Mutational analysis of a nanobody designed against a probable chorismate pyruvate-lyase

The target is a bacterial protein annotated as a probable chorismate pyruvate-lyase.

Target sequence: MTNWHLATSTMAPWRPWLIHHGSLTRLLSSRFPDFNVRRLRQAFDLPYRDEVAPLGLGGHERALVREVLLRSGSVPLVYAHTVIPSACLRGPWRQLAGLGNQSLGATLFADPRVERFPLAFRRVSRRHPLYLAAAPYLTEPAAALWARRSQFALAGHRLMVTEVFLPSVIRP

Starting nanobody, numbered sequentially along the chain: QVQLVETGGGLVQPGGSLRLSCTASGFTFSKYVMTWYRQAPGKQRELVAVIFATGGYTNYTDSVRGRFTISRDNTKNMVYLQMNSLKPEDTAVYYCNVANRDSWGQGTQVTVSS

All structures and binding effects described here are computed, and none has been measured.

The first variant, V33I in CDR1 of the nanobody, ranks worse than the starting design. The original Val33 only grazes target residues Ala135, Pro136 and Leu138, where a helix gives way to a loop. Isoleucine rests against Leu138, but the nanobody's Phe52 loses its hold on target Leu138 and Glu140, and its Ala99 leaves target Pro136. The extra carbon appears to unsettle neighboring contacts, and gains farther away do not compensate. The starting design remains the parent.

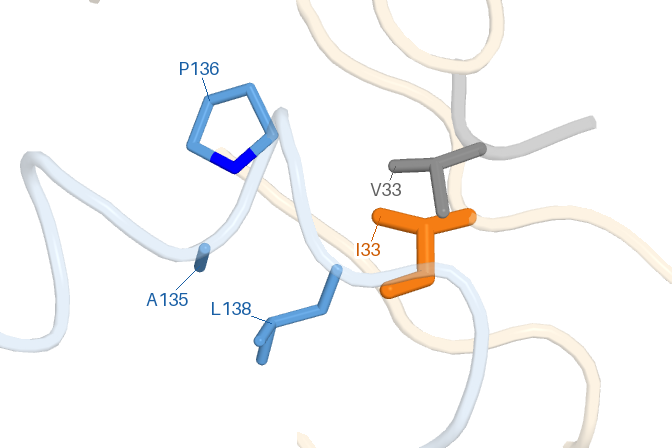
V33I beside target Ala135, Pro136 and Leu138, with the old side chain in gray, the new one in orange and target residues in blue. The close-ups each come from a single predicted structure, whose polar contacts are dashed; only those that persist from model to model count as bonds in the text.

D102W, in CDR3, is predicted to diminish binding sharply. In the parent, Asp102 makes marginal contact with target Arg38, and with tryptophan the complex can no longer be modelled with confidence. The mutation removes a negative charge near an arginine and adds a bulky ring, either of which could be responsible. It is dropped.

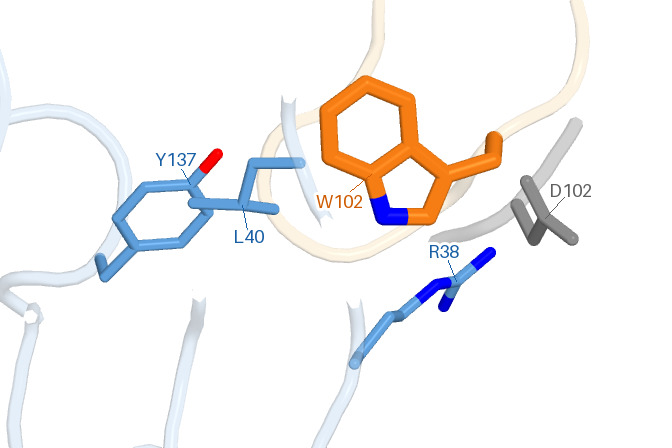
D102W with target Arg38, Leu40 and Tyr137.

Leucine at the same position, D102L, is also inferior by the score, though less severely. Again no reliable binding arrangement emerges. Since two hydrophobic residues of different size both do worse, the charge of Asp102 may matter more than its light contact with target Arg38 suggests. Aspartate stays.

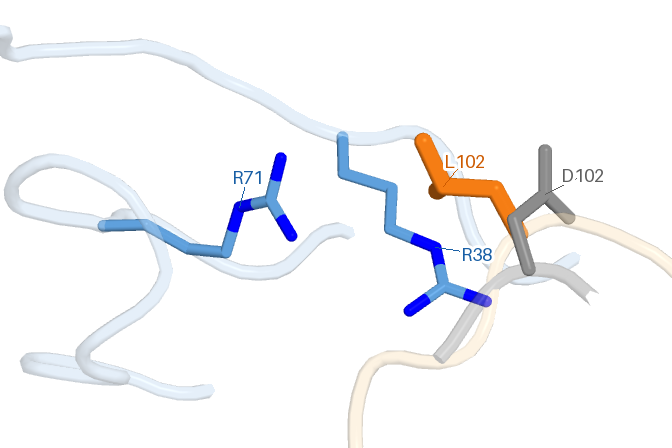
D102L with target Arg38 and Arg71.

V50G, in CDR2, is expected to give a much weaker binder. Val50 lies against Ala135 on the target helix, whereas the glycine variant has no dependable placement on the target. Removing the side chain probably leaves a gap and may also loosen the nanobody's own strand, so the parent is kept.

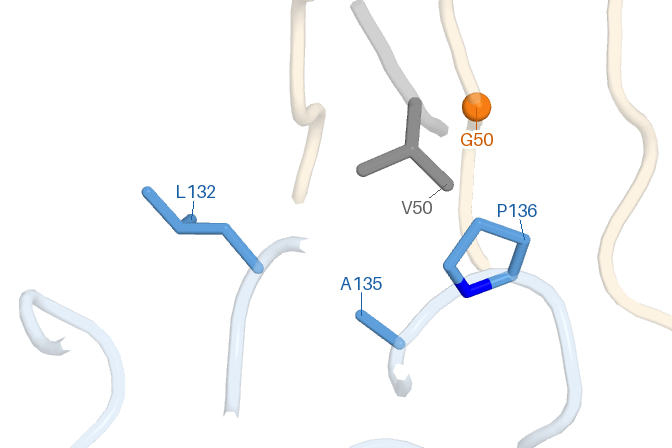
V50G with target Leu132, Ala135 and Pro136.

V33T is predicted to boost binding. Threonine is nearly the same size as valine but has a hydroxyl in place of one methyl group. Where Val33 only brushed the target, Thr33 sits against Pro136 and forms a hydrogen bond to the backbone of Leu138. A small polar residue seems to suit the end of this helix, where backbone groups are available as partners. The nanobody's Tyr57 loses contact with target Arg126, evidently at a tolerable cost. This variant becomes the parent.

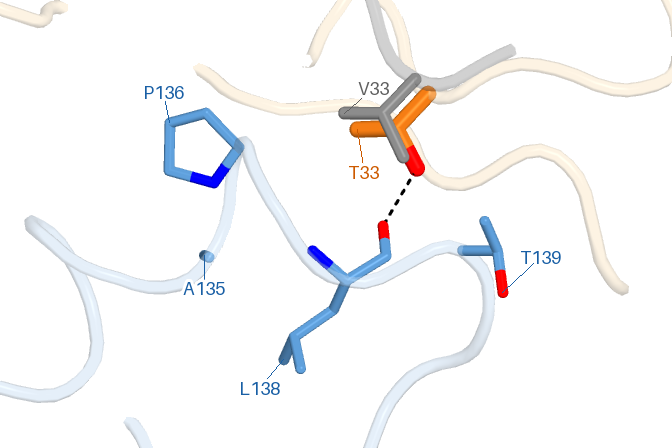
V33T with target Ala135, Pro136, Leu138 and Thr139.

F52I, in CDR2, ranks far worse than the new parent. Phe52 reaches across target Ala135, Leu138, Glu140 and Pro141, bridging the helix and the following loop. With isoleucine, the position of the nanobody becomes uncertain. Hydrophobicity alone is apparently insufficient, and a shorter, branched side chain probably cannot cover the same surface as a flat ring. Phe52 is retained.

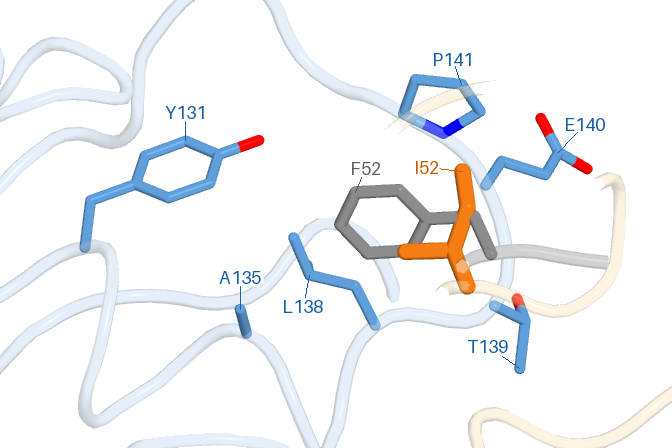
F52I with target Tyr131, Ala135 and the loop from Leu138 to Pro141.

T33H is predicted to be very harmful. Histidine preserves the hydrogen bond to the backbone of target Leu138, but it gives up threonine's contact with target Pro136, and the nanobody's Val50 separates from target Ala135. New contacts from its Tyr57 to target Arg126 and Tyr131 do not offset this. Together with the isoleucine result, this suggests that position 33 has little spare room, and that the hydrogen bond pays only when a compact residue supplies it. Thr33 stays.

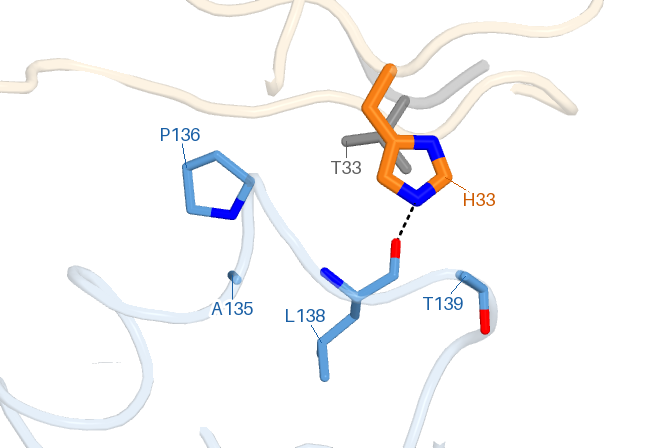
T33H with target Ala135, Pro136, Leu138 and Thr139.

By the score, the CDR3 mutation A99L is inferior to the parent. Ala99 touches only target Pro136, while leucine extends to Tyr137, Leu138 and Thr139 as well. The interface also shifts elsewhere: the nanobody's Asp102 gains a salt bridge with target Arg71, and its Tyr57 trades target Pro141 for Arg126 and Tyr131. The contacts do not clearly explain the decline, although the larger residue may push the nanobody into a less favorable position. Alanine is kept.

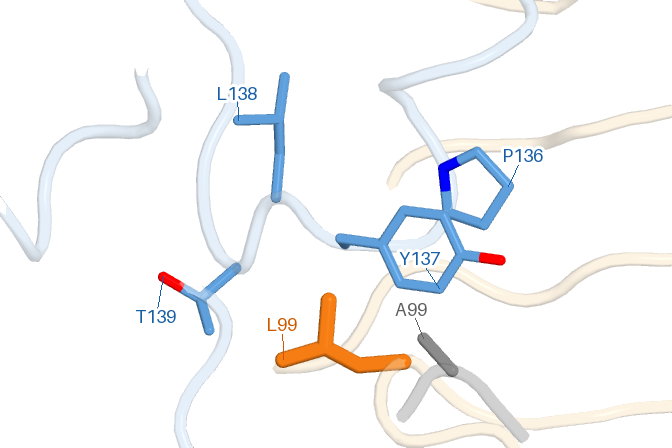
A99L with target Pro136, Tyr137, Leu138 and Thr139.

The A53H variant, altered in CDR2, is expected to be a far weaker binder. Ala53 is in faint contact with target Thr139. Histidine instead leans on target Pro141, which the nanobody's Tyr57 vacates as it picks up target Arg126 and Tyr131. The ring may be too large to sit close to this loop without displacing its neighbors. The parent is unchanged.

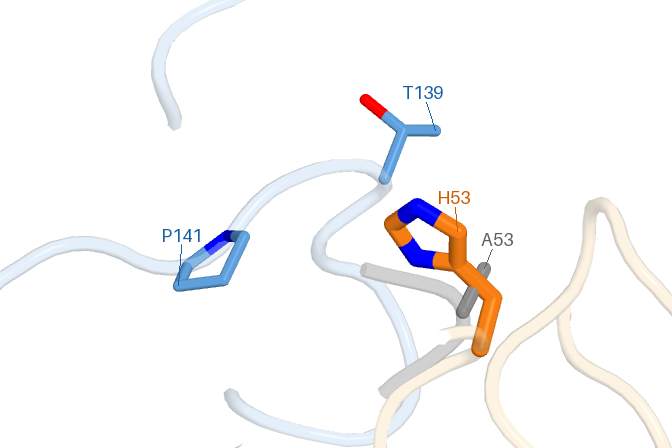
A53H with target Thr139 and Pro141.

V50A is predicted to diminish binding strongly. Alanine leaves one methyl group where valine met target Ala135, and, as with glycine, no trustworthy model of the complex results. Both truncations point to a need for something like valine's bulk against the helix, so Val50 remains.

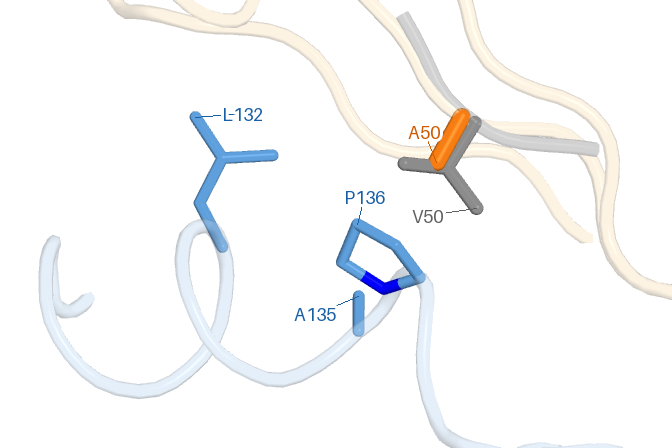
V50A with target Leu132, Ala135 and Pro136.

F52K ranks much worse than the parent. It exchanges the ring that covers target Ala135, Leu138, Glu140 and Pro141 for a flexible, positively charged chain, and the variant cannot be placed reliably. Lysine could in principle pair with Glu140, but that possibility does not appear to replace broad ring contact. The mutation is discarded.

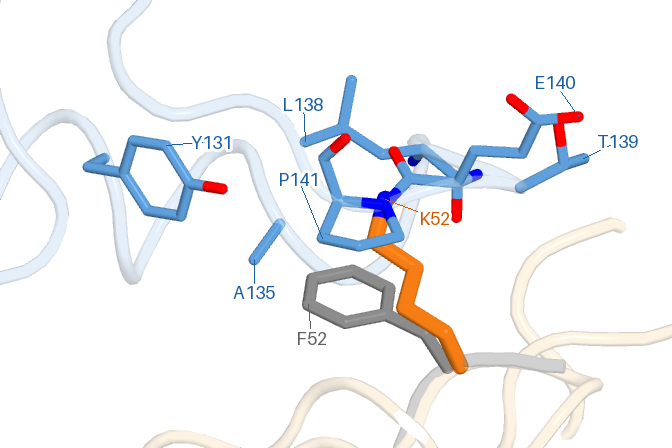
F52K, laid onto the parent's pose, with target Tyr131, Ala135 and the loop from Leu138 to Pro141.

N59L, in CDR2, is superior by the score. Asn59 forms a hydrogen bond to the backbone of target Arg126 and touches target Leu132. Leucine forfeits that bond but nestles against Arg126, Tyr131 and Leu132, and the nanobody's Ala99 gains contact with target Tyr137. An aromatic ring, a leucine and the aliphatic part of an arginine can offer a largely nonpolar surface, and covering it appears to be worth more than the hydrogen bond. The parent is now V33T/N59L.

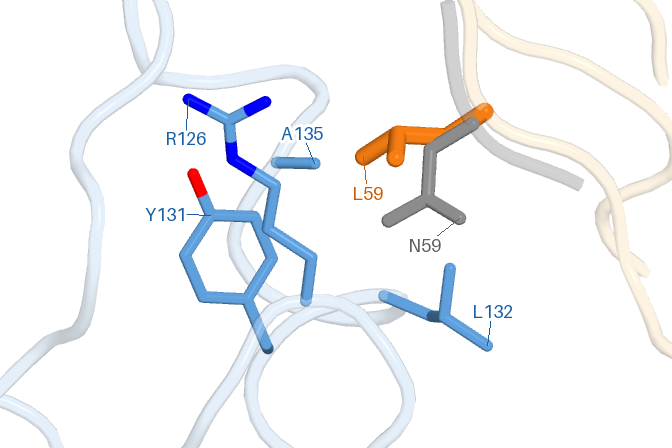
N59L with target Arg126, Tyr131, Leu132 and Ala135.

F52Y is predicted to be harmful, though less so than isoleucine or lysine at this position. Tyrosine still covers target Leu138, Glu140 and Pro141, adds Thr139, and replaces the nonpolar contact with Ala135 by a hydrogen bond to its backbone. However, the parent's backbone hydrogen bond between nanobody Ala53 and target Thr139 disappears, as does the salt bridge from framework Asp62 to target Arg127. Keeping the ring probably limits the damage, but accommodating the hydroxyl seems to cost more than it returns. Phenylalanine is retained.

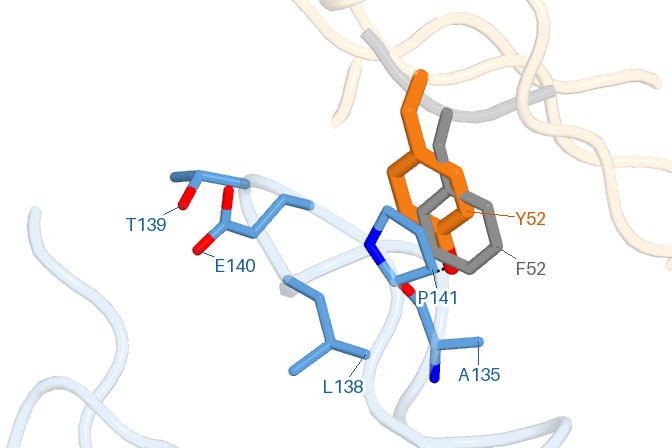
F52Y with target Ala135 and the loop from Leu138 to Pro141.

With L59Y, the design ranks far worse. Tyrosine restores a hydrogen bond to the backbone of target Arg126 and touches Arg126, Leu132 and Ala135, but loses leucine's contact with Tyr131. The nanobody also gives up a hydrogen bond between Arg101 and target Arg38, and the contact of Arg65 with target Arg127. Both asparagine and tyrosine bond to Arg126 and miss Tyr131, and both trail leucine, which suggests that nonpolar fit matters most here. Tyrosine may also be too large. Leu59 stays.

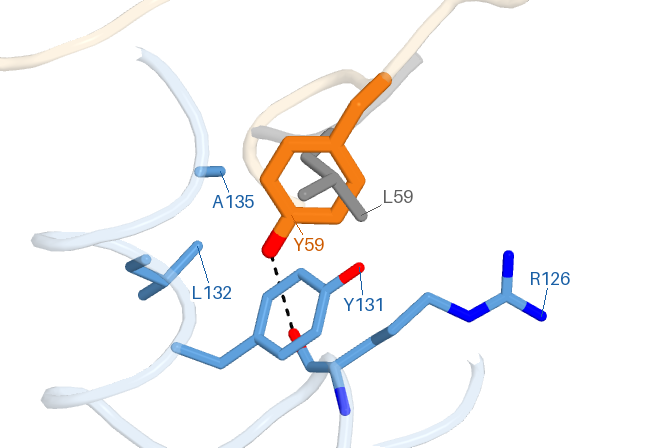
L59Y with target Arg126, Tyr131, Leu132 and Ala135.

T54S, in CDR2, is predicted to be harmless, ranking about level with the parent. Threonine and serine both just skim target Thr139, Glu140 and Pro141, so the deleted methyl group seems to contribute little. With no clear gain, the mutation is not carried forward.

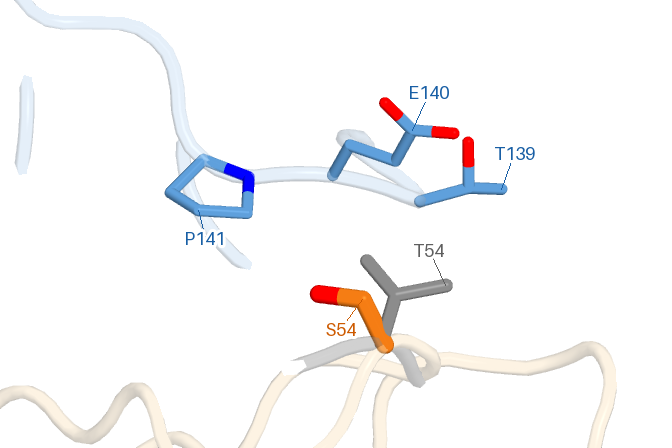
T54S with target Thr139, Glu140 and Pro141.

The CDR3 variant N100V is expected to be a stronger binder. Asn100 forms a hydrogen bond to the backbone of target Ser74 and touches target Pro76. Valine lacks that bond but contacts both Pro76 and Tyr137, linking a target strand to the helix. The nanobody's Val50 also gains contact with target Pro136, while its Arg101 loses the hydrogen bond to target Arg38. As at position 59, an aliphatic side chain appears to suit a nonpolar patch better than an amide does. V33T/N59L/N100V becomes the parent.

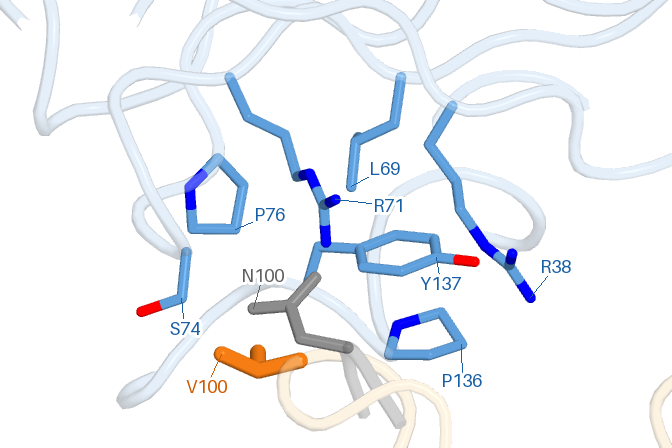
N100V with nearby target residues, including Ser74, Pro76, Pro136 and Tyr137.

F52D is predicted to diminish binding severely. In this parent, Phe52 spans target Ala135 and the whole stretch from Leu138 to Pro141, whereas aspartate yields no credible model of the complex. It removes the ring and would put a negative charge near target Glu140, both plausible causes of the decline. The parent is kept.

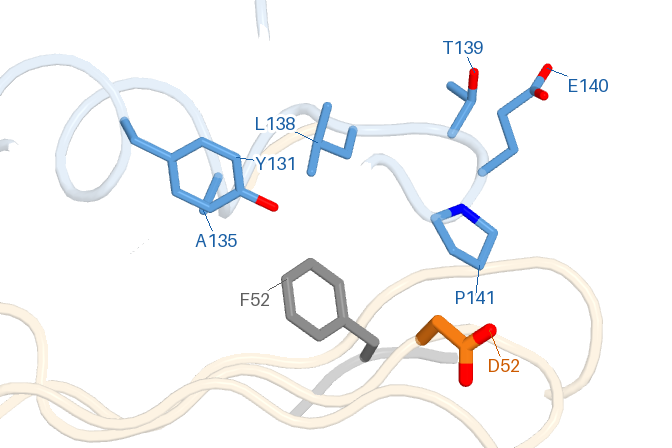
F52D with target Tyr131, Ala135 and the loop from Leu138 to Pro141.

The best design overall is V33T/N59L/N100V. It ranks far better than the starting nanobody, and its interface is predicted with confidence.

Final sequence: QVQLVETGGGLVQPGGSLRLSCTASGFTFSKYTMTWYRQAPGKQRELVAVIFATGGYTLYTDSVRGRFTISRDNTKNMVYLQMNSLKPEDTAVYYCNVAVRDSWGQGTQVTVSS

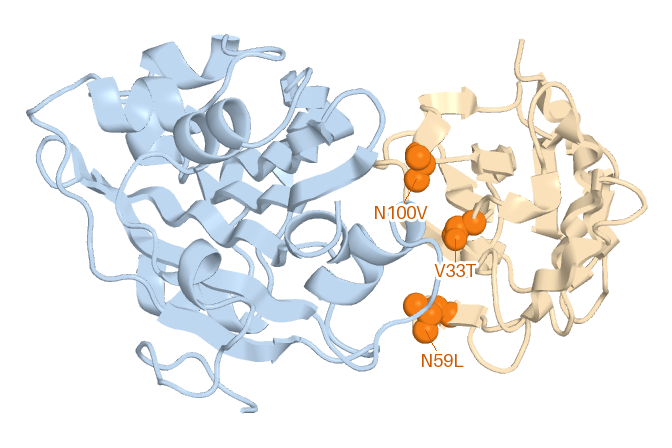
The final complex, with the target in pale blue, the nanobody in pale orange and the side chains that differ from the start as orange spheres.

The predictions favor a binder that fits closely around the target helix from Tyr131 to Tyr137 and the loop from Leu138 to Pro141. Nanobody position 52 is best served by phenylalanine, which spans both elements and outranks every replacement tried. Position 50 calls for valine's bulk against the helix. Medium-sized aliphatic residues are favored on either side: Leu59 against target Arg126, Tyr131 and Leu132, and Val100 against target Pro76 and Tyr137.

Polar groups are favored at specific sites. Position 33 prefers a compact hydrogen-bonding residue, and in the final model Thr33 touches target Pro136 while bonding to the backbone of Leu138 and Thr139. Nanobody Ala53 adds a backbone hydrogen bond to target Thr139. Asp102 forms a salt bridge with target Arg38 and outranks both hydrophobic replacements, while Asp62 pairs with target Arg127, although that position is untested. Position 54 accepts either threonine or serine.

The predictions disfavor larger side chains at nanobody positions 33, 53 and 99, smaller ones at 50, and tyrosine at 59. They also argue against removing or hydroxylating the ring at 52, and against hydrophobic residues in place of the acid at 102. An added contact or hydrogen bond appears to help on this target only when the surrounding fit is preserved.